Nanobody replacements against a DUF4911 domain-containing protein

The surface covered by the binder was a mostly nonpolar patch of loops, flanked by strand and helix and rimmed with positively charged side chains. It belonged to a DUF4911 domain-containing protein from an unclassified Erysipelothrix, and the binder was a nanobody. All structures and binding outcomes here were predicted by computation, and none was measured in an experiment.

Target sequence: MILVSSPLKRDFIVELIDGYEIDGFTFKHEKSEGMKLFFSTNKPEELDKAIRHVKDRIKGSDLGRTLFFQVVAA

Starting nanobody: QVQLQESGGGLEQPGGSLRLSCATSGVLSSLDLVGWYRQAPGKQRELVATFNSDGYTHYADFVEGRFTISRDNAKNTVYLQMNGLRPEDTAVYYCHAVKFDPATLELVEYWGQGTQVTVSS

Modelled complex:
Amino acid sequence: MILVSSPLKRDFIVELIDGYEIDGFTFKHEKSEGMKLFFSTNKPEELDKAIRHVKDRIKGSDLGRTLFFQVVAA
Amino acid sequence: QVQLQESGGGLEQPGGSLRLSCATSGVLSSLDLVGWYRQAPGKQRELVATFNSDGYTHYADFVEGRFTISRDNAKNTVYLQMNGLRPEDTAVYYCHAVKFDPATLELVEYWGQGTQVTVSS
Repeated sequence: MILVSSPLKRDFIVELIDGYEIDGFTFKHEKSEGMKLFFSTNKPEELDKAIRHVKDRIKGSDLGRTLFFQVVAA
Repeated sequence: QVQLQESGGGLEQPGGSLRLSCATSGVLSSLDLVGWYRQAPGKQRELVATFNSDGYTHYADFVEGRFTISRDNAKNTVYLQMNGLRPEDTAVYYCHAVKFDPATLELVEYWGQGTQVTVSS
């Protein structure tokens, strides 16, 4: 499980990550709890790479570069 | 524990200017996000501006280029320069900060008590 924590723009983050595909990874939004967003990946054995893909996806967007967020294994 | 104290609010005429200050009790550069919110009577608190640790800023659409967020790390102070004030800018303005706690994996939010800005109609 991948945890994204963000005080702002959580709907935007869900739209960016839910259904996103890169390098054979896919991501699905599972639930939201306050400032926490939980995603699953099809490759849980490569969680460190999956986390990097999520970070890169958010930081690579115009709005996402202005945010503060954390992406960690949950 | 971070404490935030706003100052610089007051009464102004339309088209006027005010500069809000937010003093932080800790090291400002150690905060992951700082910003300003406002709340008018009967309305929900709304984001005005943020400044992240990478130096990028974000402004709400209603700001329309009139406000500028800044910080002075040596003085541990965040500012909001407000120009072109309008009656609809009347609200209590709150300083806001966020810090990630790696021990709990939680985002911790800090809020000031607010400073009143009133723009006459």

Numbering runs sequentially along each chain and follows no antibody scheme. The target's loops presented Pro7, Leu8, Met35 and Phe68, with helical Lys59, Arg65 and Thr66 nearby. In the starting model, the nanobody's first binding loop, CDR1, rested on Phe68, its CDR2 met the helical residues, and its CDR3 covered Pro7, Met35 and Phe68. Each mutant was made from the best design so far, called the baseline, and compared with it. All replacements were in the nanobody.

1. Asparagine in place of Asp54, serine in place of Tyr56, alanine in place of Val98 and valine in place of Leu105 were together predicted to impair binding greatly. In the baseline's CDR2, Asp54 formed a salt bridge with target Lys59, and Tyr56 lay against target Arg65 and Thr66. In CDR3, Val98 touched target Pro7 and Phe68, while Leu105 only grazed target Lys36. The mutant could not be placed reliably on the target. Losing a charge and trimming three side chains probably removed too much contact, though no single replacement could be blamed.

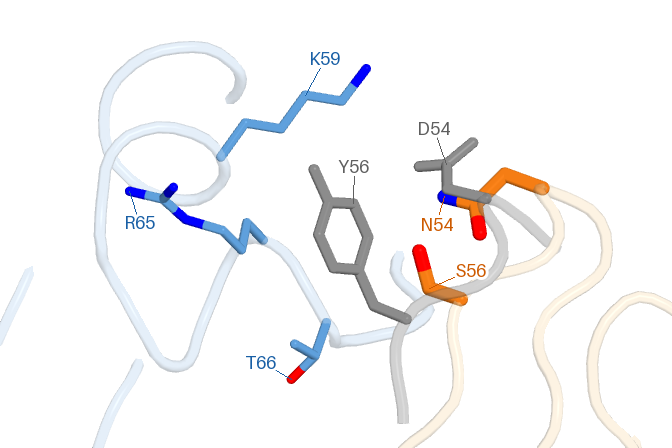
Serine in place of Tyr56 and asparagine in place of Asp54, with old side chains gray, new ones orange, and target Lys59, Arg65 and Thr66 blue. Here and below, any dashes link polar atoms that lie close in one sampled model; the text counts only contacts that most of the models share.

2. With isoleucine in place of Asn52, asparagine in place of Thr57, glycine in place of Phe100 and methionine in place of Leu105, the predicted effect was strongly negative. Asn52 in CDR2 had made hydrogen bonds to the target backbone at Arg65, Thr66 and Leu67, and Phe100 in CDR3 had covered target Phe68 and Gln70. The other two positions had hardly reached the target. No dependable arrangement emerged, plausibly because an isoleucine side chain cannot form hydrogen bonds and glycine cannot fill the space of a ring.

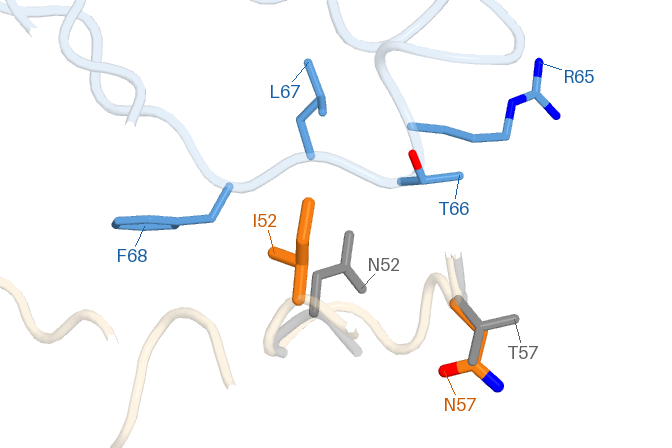
Isoleucine in place of Asn52 and asparagine in place of Thr57, laid onto the baseline pose beside target Arg65, Thr66, Leu67 and Phe68.

3. This mutant carried serine in place of Thr57, leucine in place of Val98, isoleucine in place of Phe100 and serine in place of Leu107, and was predicted to impair binding severely. Leu107 in CDR3 had nestled among target Ser5, Ser6, Pro7, Met35 and Phe68. A small, polar serine seemed poorly suited to covering that patch, and binder positions 98 and 100, which also met target Phe68, changed shape at the same time. The modelled complex was too uncertain to show new contacts.

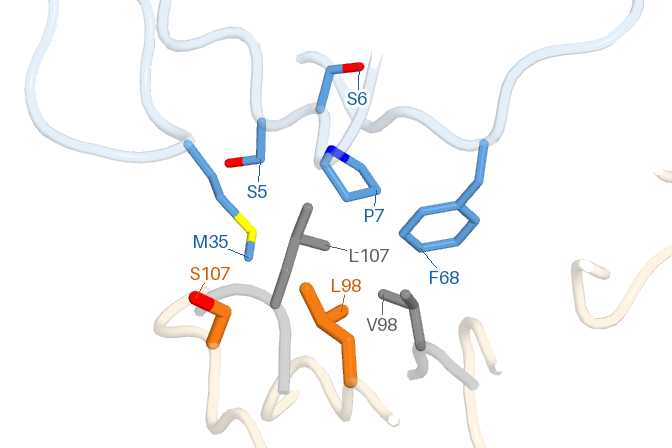
Serine in place of Leu107 and leucine in place of Val98, near target Pro7, Met35 and Phe68.

4. For tyrosine in place of Asp32, tyrosine in place of Phe100 and serine in place of Glu109, the predicted effect was large and negative. Asp32 in CDR1 and Phe100 in CDR3 had both bordered target Phe68, while binder Glu109 had leaned on target Met35. Two larger side chains may have crowded the target's ring, and serine may have fallen short of the methionine, but there was no trustworthy pose to check either idea.

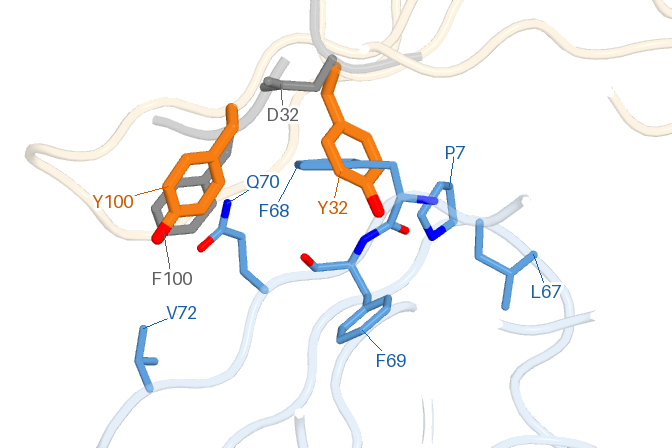
Tyrosines in place of Asp32 and Phe100, overlaid on the baseline pose near target Pro7, Phe68 and Gln70.

5. Methionine in place of Leu33 was predicted to improve binding. The leucine, in CDR1, had touched target Phe68, whereas the longer, more flexible methionine reached target Pro7 and Leu8. Binder Thr50 and His58 also closed on Leu8, and His58 gained a hydrogen bond to target Thr66. Better burial of this nonpolar loop apparently outweighed the losses at binder Asn52, which gave up its backbone bonds to target Arg65 and Leu67 and its packing against Thr66. This mutant became the baseline.

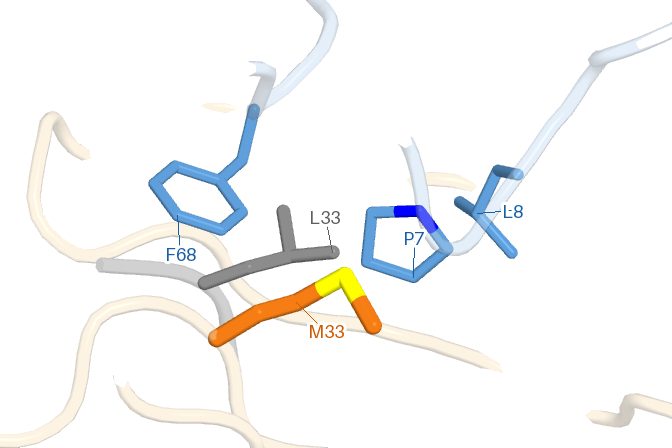
Methionine in place of Leu33, with target Pro7, Leu8 and Phe68.

6. Isoleucine in place of Val108 left predicted binding essentially unchanged. Neither side chain at this CDR3 position kept up a contact with the target, so the extra carbon presumably had nothing there to act on. The baseline kept its valine.

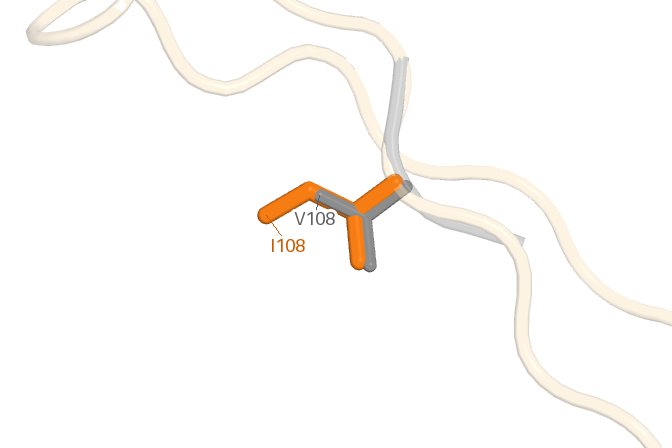
Isoleucine in place of Val108, with no target residue near enough to draw.

7. With isoleucine in place of Leu107, the predicted effect was negative. Isoleucine kept the leucine's contacts with target Ser5, Pro7, Met35 and Phe68 and added Ser6, so the local contacts did not explain the result. Elsewhere, binder Met33 regained target Phe68 and binder Asn52 recovered contacts with the helix, but binder Thr50 and His58 left target Leu8, and His58 lost a hydrogen bond to target Thr66. The different branching may have shifted how this baseline sat.

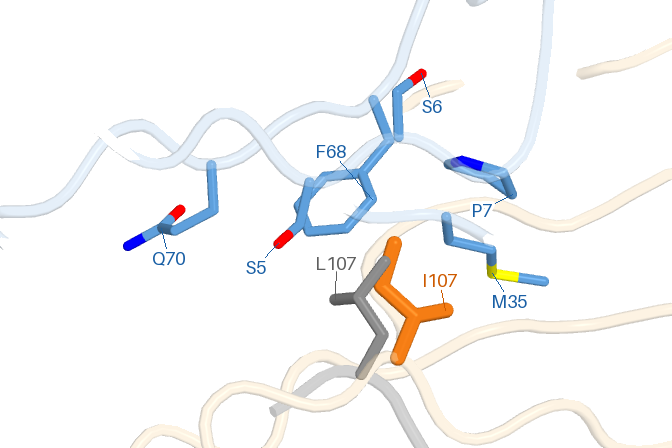
Isoleucine in place of Leu107, among target Ser5, Ser6, Pro7, Met35 and Phe68.

8. Valine in place of Tyr56, leucine in place of Phe100 and isoleucine in place of Leu105 were jointly predicted to impair binding. The valine still met target Thr66. The leucine only brushed target Phe68 and Gln70, and the isoleucine took over the packing against Gln70. Binder Met33 gained target Phe68, while binder Thr50 lost target Leu8. Exchanging two aromatic rings for smaller side chains probably thinned the interface.

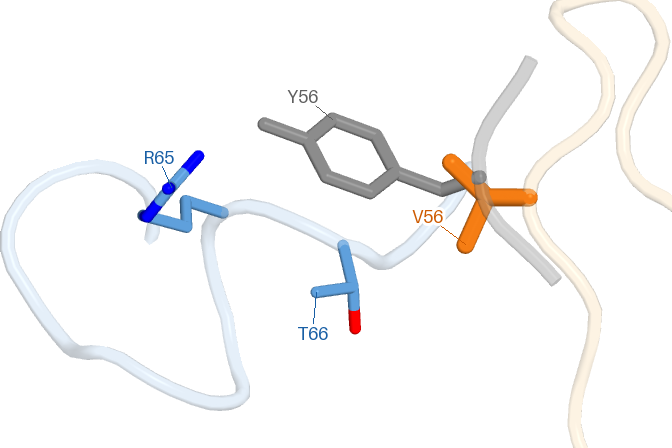
Valine in place of Tyr56, beside target Arg65 and Thr66.

9. A mutant with leucine in place of Asn52, arginine in place of Tyr56, tryptophan in place of Glu106 and alanine in place of Leu107 was predicted to impair binding sharply. It lacked the side chains that had bonded to the backbone of target Thr66, formed a salt bridge with target Lys36 and filled the patch around target Pro7 and Met35. The arginine also brought positive charge toward an already basic helix. Any of these could have contributed, and the nanobody found no well-defined position.

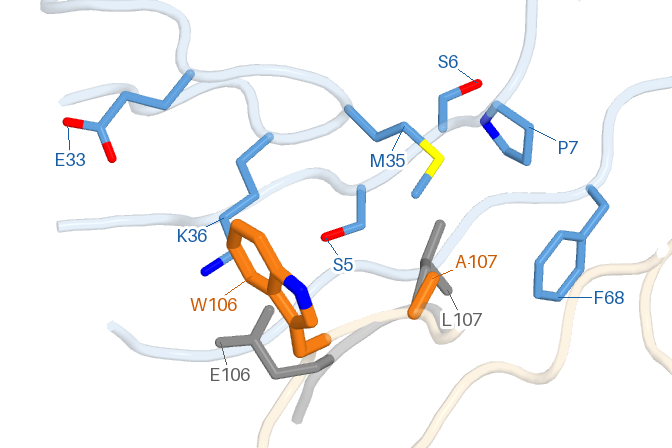
Alanine in place of Leu107 and tryptophan in place of Glu106, laid onto the baseline pose near target Pro7, Met35, Lys36 and Phe68.

10. The predicted effect of asparagine in place of Asp32, threonine in place of Asn52, serine in place of Ala103 and phenylalanine in place of Leu107 was negative. Binder positions 32 and 107 kept their partners, and position 103 still had no steady one. The threonine, perhaps too short, lost the asparagine's hydrogen bond to the backbone of target Thr66. Binder His58 also lost a bond to that residue, and binder Leu47 and Thr50 came away from target Leu8, suggesting that this side of the interface had loosened.

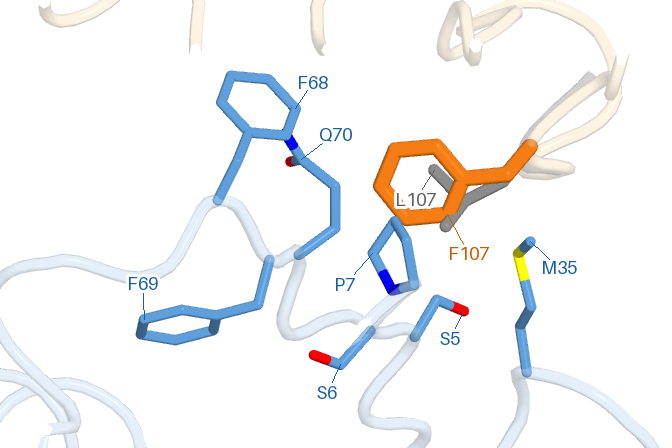
Phenylalanine in place of Leu107, with target Ser5, Pro7, Met35 and Phe68.

11. Tyrosine in place of Val98, tyrosine in place of Leu107 and leucine in place of Glu109 had a strongly negative predicted effect. The original CDR3 residues had together enclosed target Pro7 and Met35, with Leu107 touching both. Two bulky rings probably did not fit where compact aliphatic side chains had been, although the mutant's placement was too uncertain to show a clash.

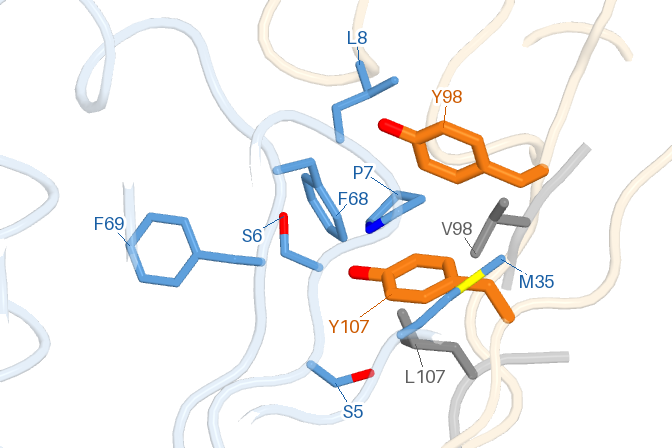
Tyrosines in place of Leu107 and Val98, near target Pro7, Leu8, Met35 and Phe68.

12. Combining isoleucine in place of Asp32, isoleucine in place of Asn52 and tyrosine in place of Val98 was predicted to impair binding greatly. These positions, one in each CDR, had met the target at Phe68, the Thr66 backbone and Pro7, respectively. No reliable complex was obtained. A lost hydrogen bond and extra bulk against the proline were plausible causes, but could not be separated.

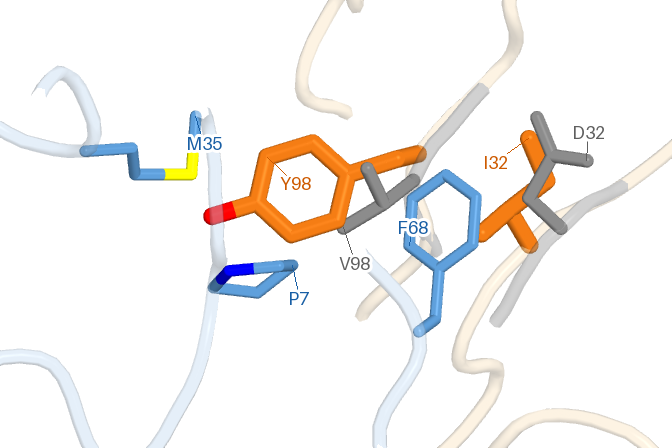
Tyrosine in place of Val98 and isoleucine in place of Asp32, overlaid on the baseline pose with target Pro7, Met35 and Phe68.

13. For glutamate in place of Asp54, the predicted effect was large and negative. In this baseline the CDR2 aspartate had no steady partner, and the longer glutamate formed a salt bridge with target Lys59. Binder Met33 gained target Phe68, and binder Asn52 regained backbone bonds to target Arg65 and Leu67. However, binder His58 lost its packing against target Leu8 and Thr66 and a hydrogen bond to the latter. This exchange did not readily explain so large an effect, but it showed that a new salt bridge need not improve a design.

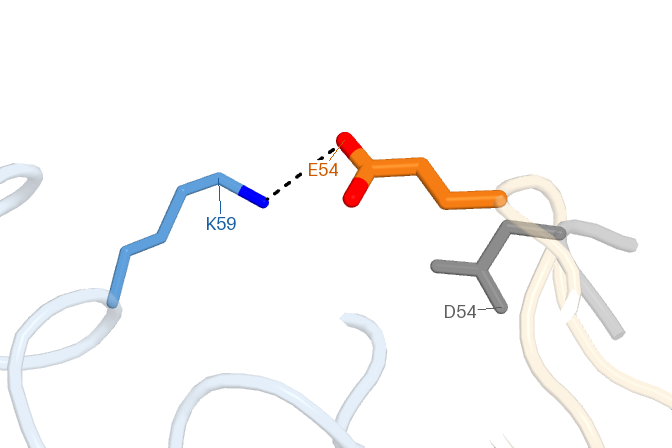
Glutamate in place of Asp54, beside target Lys59.

14. Asparagine in place of Ser53 was predicted to impair binding. The CDR2 serine had made no lasting contact, and the asparagine only skimmed target Phe68. Binder Met33 and Asn52 gained contacts, but binder His58 again lost its packing against target Leu8 and Thr66, along with a hydrogen bond. The gains seemingly did not make up for unseating the histidine.

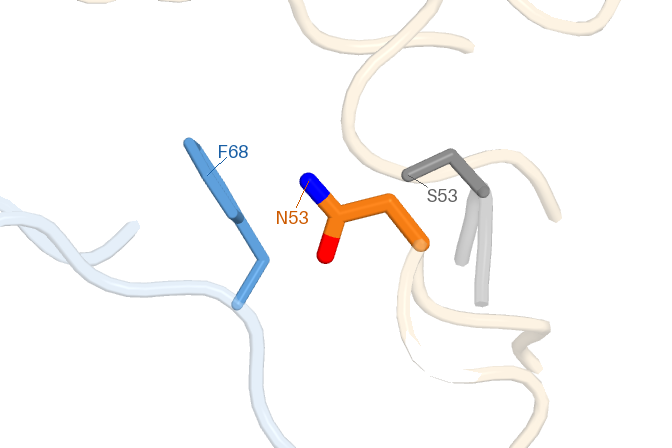
Asparagine in place of Ser53, beside target Phe68.

15. With asparagine in place of Ser53, leucine in place of His58 and tryptophan in place of Phe100, the predicted effect was positive. The phenylalanine had rested on target Gln70 alone, whereas the broader tryptophan spanned target Phe68, Gln70 and Val72. Binder Asn53 and Met33 also settled against Phe68, and binder Asn52 gained contacts with target Arg65 and Thr66. The leucine made only glancing contacts where the histidine had packed and hydrogen-bonded, and binder Thr50 left target Leu8. Fuller enclosure of target Phe68 probably compensated. Since the asparagine alone had been unfavorable, the gain depended on one or both of its companions. All three replacements entered the baseline.

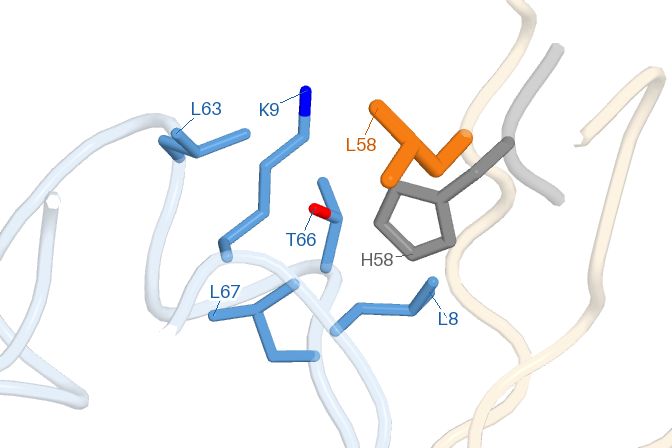
Leucine in place of His58, with target Leu8, Lys9, Leu63, Thr66 and Leu67.

16. Phenylalanine in place of Leu107, now by itself, was predicted to impair binding severely. The ring kept most of the leucine's partners, exchanging target Ser6 for Phe69. Meanwhile, binder Met33 lost target Pro7, and binder Asn52 no longer packed against target Thr66 and Phe68. The larger side chain may have propped the other loops away from the surface.

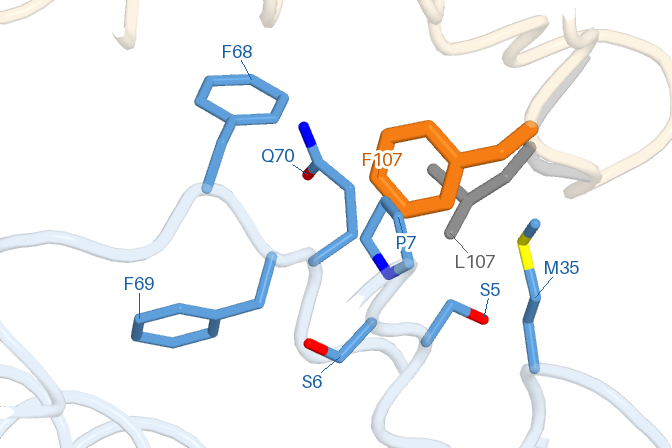
Phenylalanine in place of Leu107, among target Ser6, Pro7, Met35, Phe68 and Phe69.

17. Glutamate in place of Asp54, glutamate in place of Pro102, isoleucine in place of Leu107 and isoleucine in place of Val108 were together predicted to improve binding. In this baseline Asp54 already paired with target Lys59, and glutamate kept that salt bridge. Binder Ile107 kept all the leucine's partners, while positions 102 and 108 had no steady contact before or after, so the contacts did not explain the gain. The replacements at 54 and 107 had each been unfavorable alone in an earlier baseline, which suggested that their effects depended on the surrounding sequence. All four were kept.

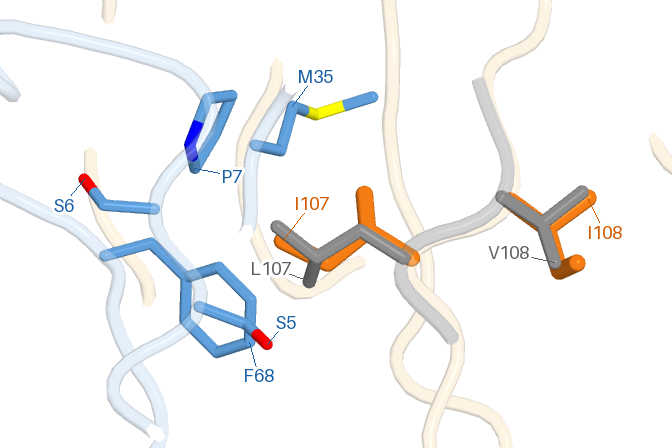
Isoleucines in place of Leu107 and Val108, with target Ser5, Ser6, Pro7, Met35 and Phe68.

Mutant 17 was the best design overall, with a confidently modelled interface and far better predicted binding than the start. It carried Met33, Asn53, Glu54, Leu58, Trp100, Glu102, Ile107 and Ile108.

Final nanobody: QVQLQESGGGLEQPGGSLRLSCATSGVLSSLDMVGWYRQAPGKQRELVATFNNEGYTLYADFVEGRFTISRDNAKNTVYLQMNGLRPEDTAVYYCHAVKWDEATLEIIEYWGQGTQVTVSS

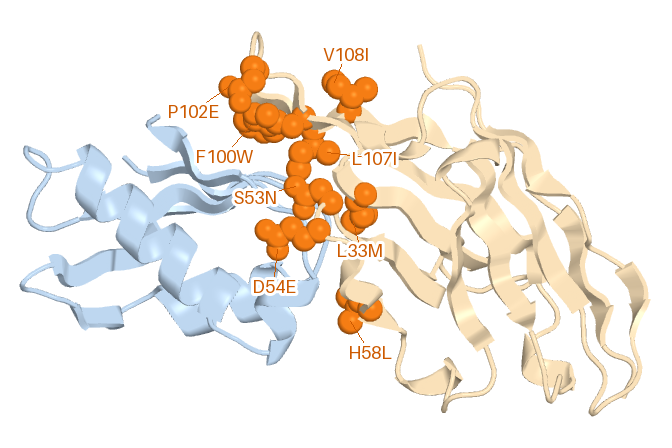
The whole final complex, with the target pale blue, the binder pale orange and side chains that differ from the start as orange spheres.

The predictions favored a binder that surrounded target Phe68 and covered the nonpolar Pro7, Leu8 and Met35 beside it. In the nanobody this meant a flexible methionine at 33, the only improvement shown in isolation, a compact valine at 98 and a medium aliphatic side chain at 107, either leucine or isoleucine according to context. A broad tryptophan at 100 and an asparagine at 53, which arrived together with Leu58, joined Asp32 around the target's ring. Binder Leu47, in the framework, covered target Leu8, and binder Glu109 lay against target Met35.

At the rim, the favored nanobody had Asn52 hydrogen-bonding to the target backbone from Arg65 to Leu67, an aromatic Tyr56 against the helix, and acidic residues at 54 and 106 facing target Lys59 and Lys36. The predictions argued directly against phenylalanine at binder position 107. They also disfavored tyrosine or very small residues there, resizing Val98, shrinking position 100, and replacing Asn52 or Tyr56, although that evidence came only from mutants with several replacements.